# Nanobody recognition of a response regulator receiver domain

A protein surface made mostly of methionine, valine and proline offers a partner few directional bonds. Flexible thioether chains lie beside short branched groups and rigid rings, and the occasional aspartate needs either water or a polar neighbour. This is the problem posed by a site on a bacterial response regulator receiver domain-containing protein, approached here with a nanobody of 115 residues. Both the structures and the changes in binding are computed by a model, and neither has been measured.

Target sequence: MSELNFVLYVEDDPDIQMVAQMALEVVGGLALRACSSGREAVDAAQACQPDLILLDVMMPDMDGPTTLAALRQLPGTANTPVIFMTAKVQAAEVAHYKTLGAIGVIAKPFDPMQLAQQVRQLWQEAGL

Starting nanobody: QLQLVESGGGLVQAGGSMRLSCAASRNDNIFFMGWHRQAPGKQRELVAKILKDILFYADSVKGRFTISRDNTKNTVYLQMNSLKVEDTAVYYCAAYSMDELELYWGQGTQVTVSS

Structure prediction before any mutation:
């Protein structure tokens, strides 16, 4: 199995995106392609093959589940593992996102010193 | 609410120097502190940030600006040398509080560089 090195990160809030980039790149040592919308993510995915998609649920125009459905239509991301980020992490919500094919969910707000470890843990638990 | 108070802005001639300061109103555990700027008609852009001992500078200010931090006071400084008219902007302090898991912005301080 390939190692986790390159993440496609989709987040429309520029402040949250900046913090997560620092947490993943500087603290976590991951390579990152950050996108500010679902449309931008679909466009970016045509030119890259990320190891993991880290995807905000609540975005204007094109929410996380809709964005994932679009990414699944692209050969480079059709089978790419996904983690959703959401404020709603009750068991019913987590189960729902897993039925959409996510390997897990990360709560917002997040601890920037722990974010990369949370991502790596879900990656490992999924047998990847 | 955590408040960030900038000081040190004003008017300066091109080629001159200026030092900005930003102090946090509480002694929170801070993930990073930094400076952004917004020139008229432009989007806000990163200038510099500091996370522990790691420093980052925008390409446009490398070699001219220096960010530093007083660890005892949650205070960050921006030393700006060899100022250009293009550095004219409102400068905003940013800090991310680990205690609240939230990003805070200052009110901004105007820097005007005259030729």
């Amino acid at each position: 199995m390939s190692e986790l090195n390159f993440v496609l990160y989709v987040e429309d809030d520029p402040d949250i995106q900046m913090v997560a980039q620092m947490a993943l790149e500087v603290v976590g040592g991951l390579a990152l392609r950050a996108c500010s919308s679902g449309r931008e993510a679909v466009d970016a995915a045509q030119a890259c093959q990320p190891d993991l998609i880290l995807l905000d649920v609540m975005m204007p125009d094109m929410d996380g589940p809709t964005t994932l459905a679009a990414l699944r239509q692209l050969p480079g991301t059709a089978n790419t593992p996904v983690i959703f980020m959401t404020a709603k992490v009750q068991a019913a919500e987590v189960a729902h996102y897993k039925t959409l094919g996510a390997i897990g969910v990360i709560a917002k707000p997040f601890d920037p010193m722990q974010l990369a470890q949370q991502v790596r843990q879900l990656w490992q638990e999924a047998g990847l | 609410q955590l408040q960030l108070v900038e000081s040190g802005g004003g008017l300066v001639q091109a080629g001159g120097s200026m030092r900005l300061s930003c102090a946090a109103s509480r002694n929170d555990n801070i993930f990073f502190m930094g400076w952004h700027r917004q020139a008229p008609g432009k989007q806000r852009e990163l200038v510099a940030k500091i996370l522990k001992d790691i420093l980052f500078y925008a390409d446009s200010v490398k070699g001219r600006f220096t960010i530093s931090r007083d660890n005892t006071k949650n205070t960050v400084y921006l030393q700006m040398n060899s100022l250009k008219v293009e550095d004219t902007a409102v400068y905003y302090c940013a800090a991310y509080s680990m205690d609240e898991l939230e990003l805070y912005w200052g009110q901004g301080t105007q820097v005007t560089v005259s030729s």

Numbering runs sequentially along each chain and follows no antibody convention. The target's site has a helical part, comprising D15, M18, V19, M22, A23, V26 and V27, and a loop, comprising P109, F110, D111, P112 and M113.

In the starting nanobody, F31 of CDR1 and Y96 of CDR3 each touch both parts, and Y96 forms a hydrogen bond to the backbone of target F110. Binder F32, H36, K49, L51, L103 and W105 face the helical part, while binder M98 and L101 face the loop. Each variant is made from the best design so far, called the parent, and is compared with it.

Variant 1. When F31M/M98L is put into the binder, predicted affinity for the target falls. The ring of binder F31 lies against target M22, V27, P112 and M113, and methionine keeps these contacts except the one with V27. In CDR3, leucine at position 98 meets target P112 and M113 just as methionine does, and elsewhere binder F56 gains a contact with target M22. A slender chain may fill the space between helix and loop less well than a ring, although this pair alone cannot assign the loss to either substitution. The starting design remains the parent.

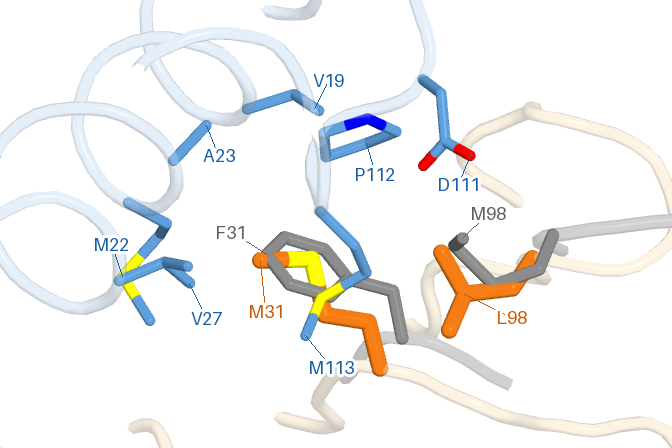
F31M/M98L near target M22, V27, P112 and M113, with old side chains in gray, new ones in orange and target residues in blue. Throughout, dashed lines are the polar contacts of just the one model drawn; the description keeps to bonds found in a majority of the models.

Variant 2. The substitution is M98L alone, and predicted affinity improves. Binder position 98 rests on target P112 and M113 before and after, so the gain involves no new partner. Leucine has fewer rotatable bonds than methionine and may cover this nonpolar stretch of loop with less loss of freedom. The result also points to F31M as the harmful member of the preceding pair. M98L is carried forward.

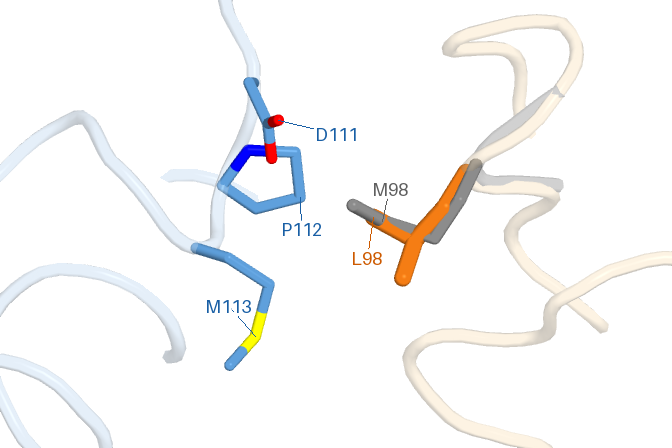
M98L beside target D111, P112 and M113.

Variant 3. In the case of F56Y/L101R, modelled binding gets far worse. In CDR2, binder F56 touches target V26, whereas tyrosine finds no lasting contact. In CDR3, arginine at position 101 keeps the leucine's contacts with target F110 and D111 and adds a salt bridge to D111. An ion pair does not ensure a gain, since both charges must shed some water and a long side chain must be held still. Either substitution could be responsible on this evidence, and neither is kept.

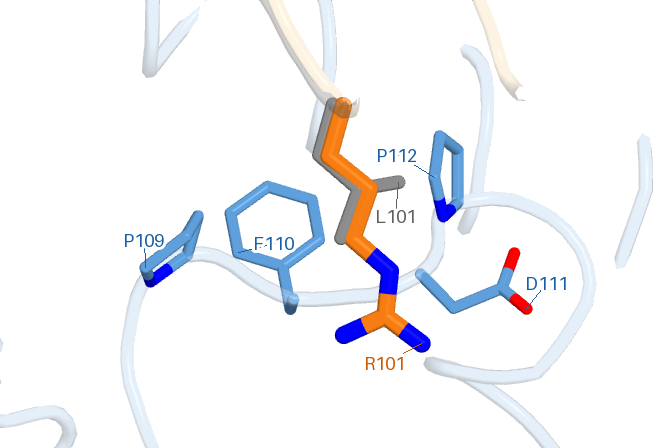
L101R beside target P109, F110, D111 and P112.

Variant 4. Putting L103D into the binder makes predicted affinity fall steeply. This CDR3 leucine lies against target D15 and M18, and with aspartate in its place the nanobody cannot be positioned reliably on the target. The parent's contacts suggest why: the substitution would take a nonpolar partner away from M18 and bring a negative charge close to that of D15. Leucine is retained.

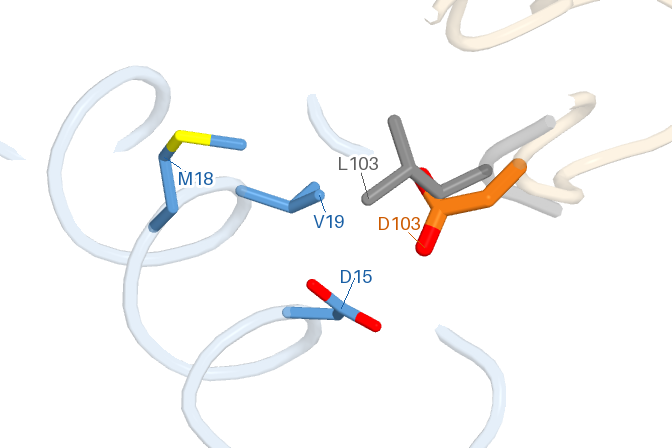
L103D with target D15, M18 and V19.

Variant 5. The substitution is F31V, and computed affinity is much worse. In the parent, binder F31 reaches from target V19, M22, A23 and V27 on the helix to P112 and M113 on the loop. The valine variant yields no dependable model of the complex. Valine is hydrophobic but probably too short to span this gap, and together with the methionine result it suggests that the size and shape of the ring matter. The parent is unchanged.

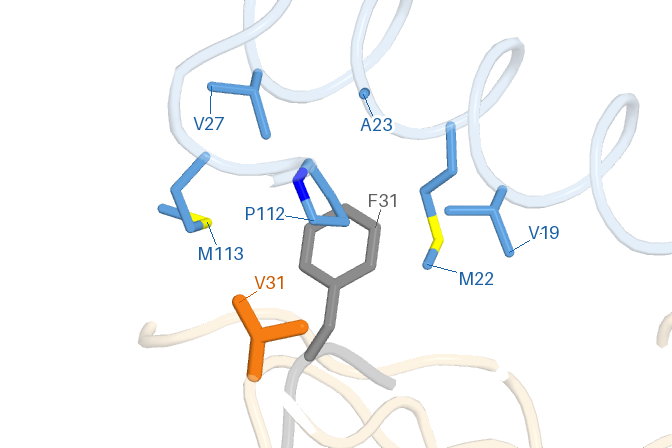
F31V among target V19, M22, A23, V27, P112 and M113.

Variant 6. As for Y96V, predicted binding weakens sharply. Binder Y96 sits against target V19 and P112, another link between helix and loop. With valine, the bound arrangement becomes uncertain and no new contacts can be described. A small branched side chain would presumably leave empty much of the space that the aromatic ring fills. Tyrosine stays.

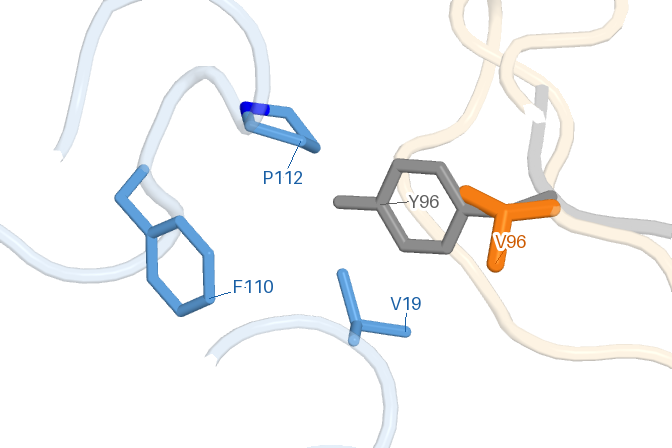
Y96V with target V19, F110 and P112.

Variant 7. When F32W enters the binder, expected affinity drops a long way. In CDR1, binder F32 lies on target M18 and M22, a favourable kind of pairing between an aromatic face and polarizable sulfur-containing chains. Tryptophan preserves the aromatic character, yet the model finds no convincing placement for this variant. The larger indole may not fit the room available against the helix. The substitution is not kept.

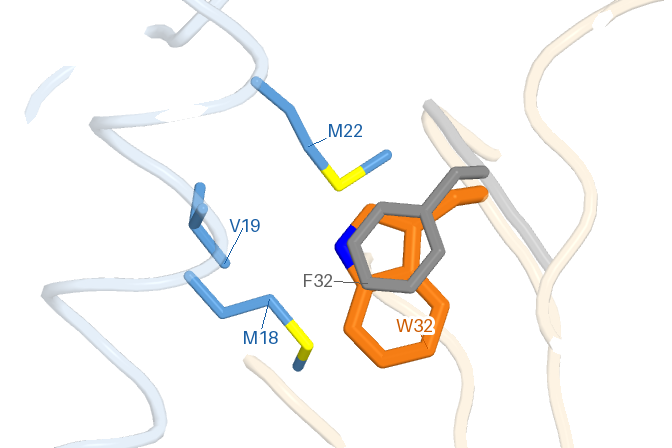
F32W facing target M18, V19 and M22.

Variant 8. The substitutions are F31Y/L98D, and predicted affinity worsens greatly. In the parent, both binder positions touch target P112 and M113, and F31 also reaches the nonpolar face of the helix. The variant has no trustworthy bound structure. It would bring a hydroxyl and a carboxylate onto a surface with little to replace their hydrogen bonds to water, but their separate costs cannot be told apart. The parent keeps F31 and L98.

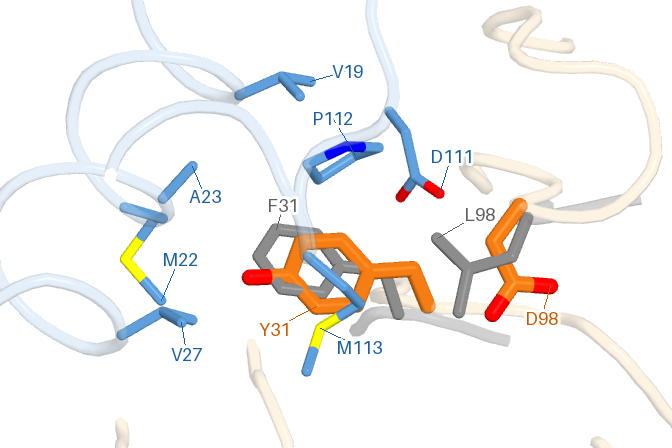
F31Y/L98D near target M22, V27, D111, P112 and M113.

Variant 9. With N29R/K52G, modelled binding gets better. Neither binder position 29 in CDR1 nor position 52 in CDR2 makes a persistent contact with the target, before or after. Elsewhere, a salt bridge between binder R44 and target D15 is lost, so the contacts do not explain the gain. An effect on loop conformation is possible, but neither substitution can be credited individually. Both are carried forward alongside M98L.

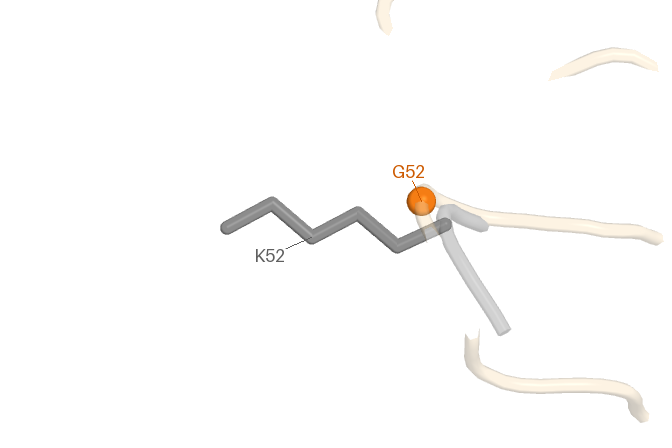
K52G in the binder, with no target residue near enough to be drawn.

Variant 10. Introducing Y96L makes predicted affinity fall heavily. Binder Y96 still rests on target V19 and P112 in the new parent, while the leucine variant cannot be placed with confidence. Leucine is larger than valine and amply hydrophobic, so nonpolar character alone seems insufficient here. The position may need the reach of tyrosine, its flat ring or its hydroxyl. The parent stands.

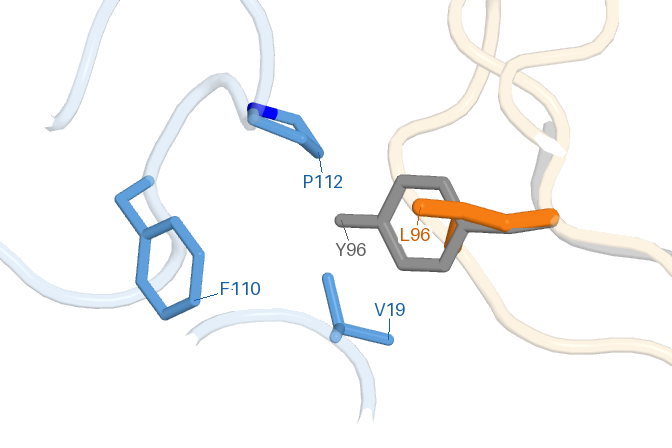
Y96L with target V19, F110 and P112.

Variant 11. The pair is K49E/Y96V, and computed affinity is far lower. In the parent's CDR2, K49 leans on target M22, probably through the hydrocarbon part of its side chain, and binder Y96 covers target V19 and P112. No reliable complex emerges for the variant. Because Y96V alone is severely unfavourable in an earlier parent, it could account for the whole result, which therefore says little about charge reversal at position 49. Neither substitution is kept.

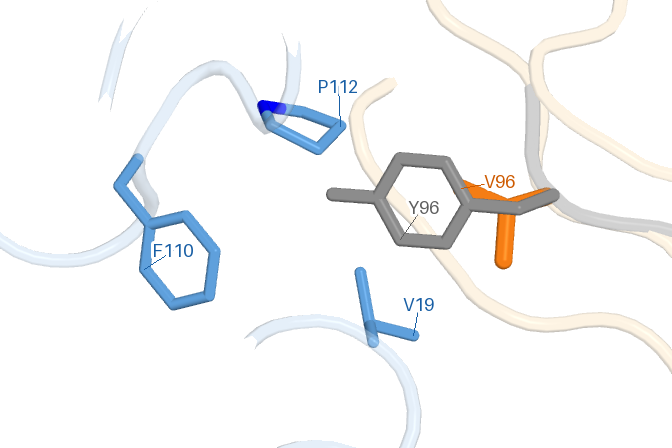
Y96V near target V19, F110 and P112, with the variant laid onto the parent's pose.

Variant 12. In the case of F32H, predicted binding gets much worse. The parent's phenyl ring meets target M18 and M22, but the histidine variant has no well-defined position on the target. Imidazole is smaller and more polar, and is probably a poorer partner for these methionines. Since the larger tryptophan also fares badly, binder position 32 appears to need a closer match than aromaticity alone provides. Phenylalanine is retained.

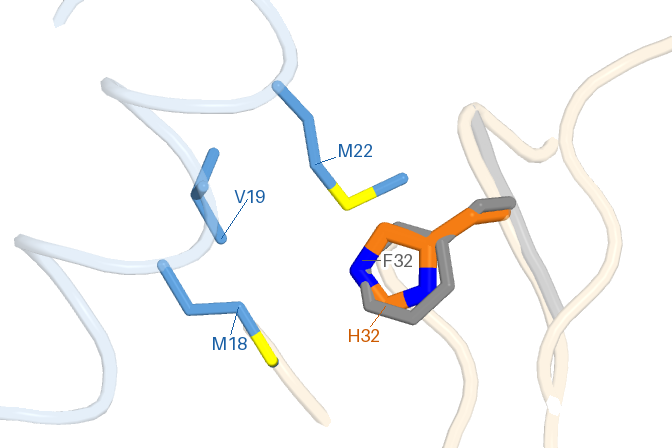
F32H facing target M18, V19 and M22.

Variant 13. When L51A/Y96H is put into the binder, modelled affinity falls sharply. Binder L51 in CDR2 covers target M22 and V26, and binder Y96 meets target V19 and P112. How the variant would sit on the target is unresolved. Alanine would remove most of the nonpolar surface at position 51, and histidine would put a shorter, more polar ring at position 96. Either could be costly, and the parent keeps both of its residues.

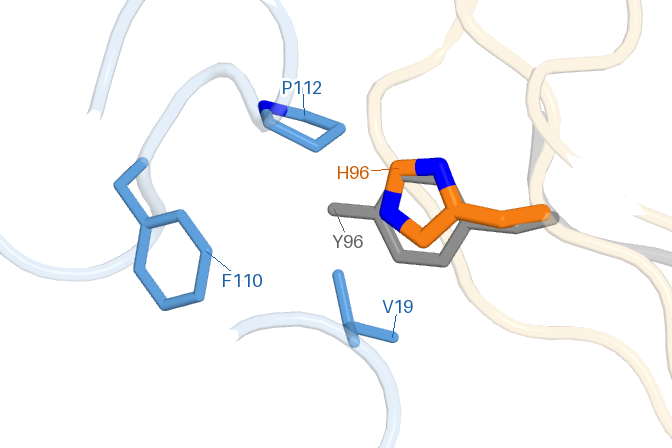
Y96H with target V19, F110 and P112.

Variant 14. The substitution is Y96T, and predicted affinity is greatly reduced. Threonine retains a hydroxyl but holds it close to the binder's backbone, with no ring to lay against target V19 and P112. The model gives no dependable bound arrangement. As with the similarly shaped valine, lost reach and packing are the likely cause. The parent is unchanged.

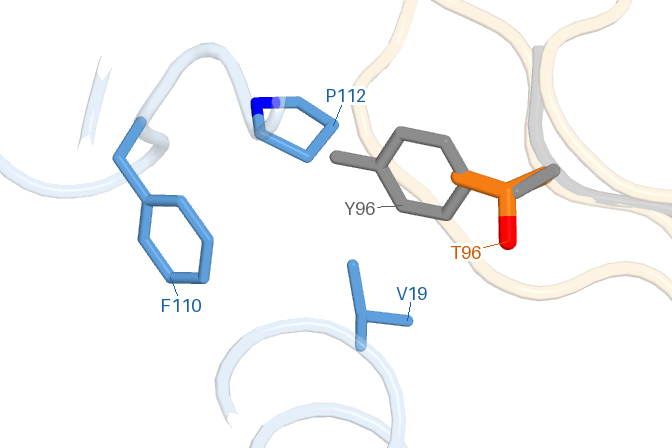
Y96T near target V19, F110 and P112, with the variant superimposed on the parent's pose.

Variant 15. As for Y96E, expected binding becomes far weaker. The variant's placement is again uncertain, so the explanation rests on the parent. Glutamate is longer than threonine, but it too lacks the ring, and it would carry a charge into the nonpolar space between target V19 and P112. Every replacement tried at binder position 96 removes the phenol group, which is plausibly the feature that this space requires. Y96 remains.

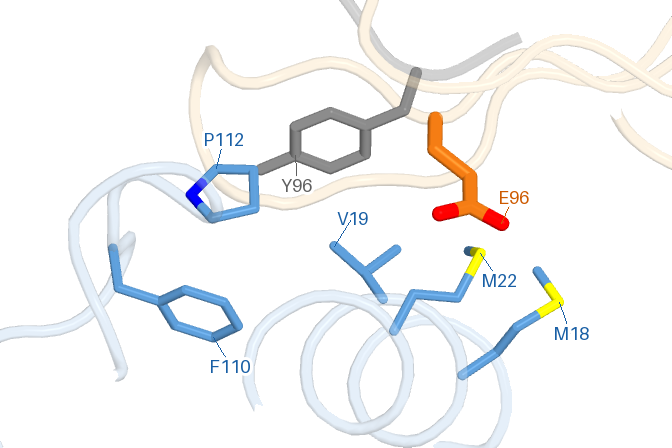
Y96E near target M18, V19, M22, F110 and P112, with the variant laid onto the parent's pose.

Variant 16. When F56Y is made on its own, predicted affinity holds about level. Binder F56 touches target V26 and tyrosine keeps no regular contact, so this interaction seems to contribute little. The result suggests that L101R causes the large loss in variant 3 despite its salt bridge, although the two parents differ at positions 29 and 52. F56Y is not carried forward.

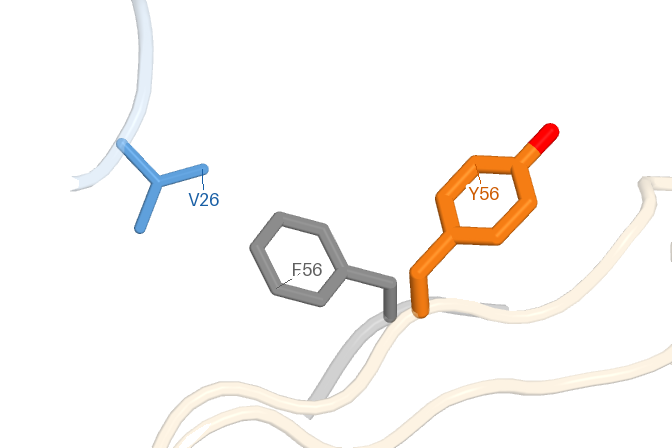
F56Y beside target V26.

Variant 17. The substitution is F56G, and predicted affinity improves. Removing the binder's side chain gives up the contact with target V26, and glycine makes no steady contact of its own, so contacts at this position do not explain the gain. Tyrosine loses the same contact without benefit, which suggests that the absence of bulk or the freer backbone of glycine lets CDR2 settle more favourably. F56G is carried forward.

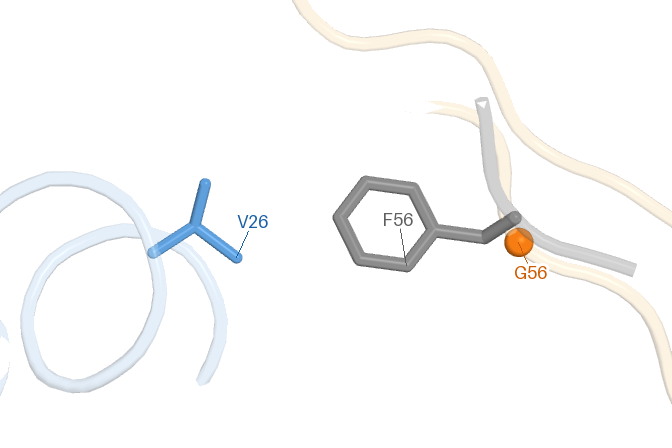
F56G beside target V26.

The best design of the series is variant 17, which carries N29R/K52G/F56G/M98L. It is predicted to bind far better than the starting nanobody, and its interface is modelled with confidence.

Final nanobody: QLQLVESGGGLVQAGGSMRLSCAASRNDRIFFMGWHRQAPGKQRELVAKILGDILGYADSVKGRFTISRDNTKNTVYLQMNSLKVEDTAVYYCAAYSLDELELYWGQGTQVTVSS

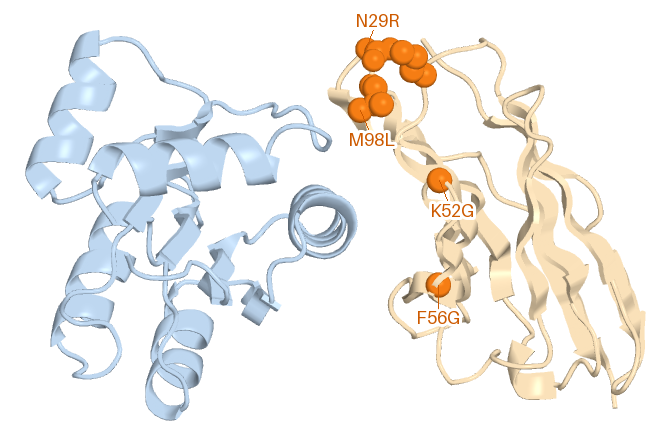
The whole final complex, with the target in pale blue, the binder in pale orange and the side chains that differ from the start as orange spheres.

For this target, the predictions favour a closely fitted aromatic core. Binder F31 spans the target's helix and loop, and binder F32 lies on target M18 and M22. Binder Y96 meets target V19 and P112, and its hydrogen bond to the backbone of target F110 appears in the starting and final models, though not in the intervening parents. Phenylalanine at positions 31 and 32 and tyrosine at 96 are preferred to every replacement tested singly.

Around this core, the predictions favour leucines in CDR3: L98 on target P112 and M113, L101 along target P109 to D111, and L103 on target D15 and M18. The final model also places binder H36 on target M18, binder K49 and L51 on target M22, and binder L51 and I54 on target V26, while binder W105 forms a hydrogen bond to target D15. None of these supporting residues is tested alone. At the periphery, glycine is favoured at binder position 56, and R29 and G52 are favoured as a pair.

The changes to avoid, according to the predictions, are shrinking or enlarging the core rings, setting polar or charged groups against the methionine-rich surface, and placing an acid beside target D15. Trading a well-seated leucine for a salt bridge also appears unfavourable.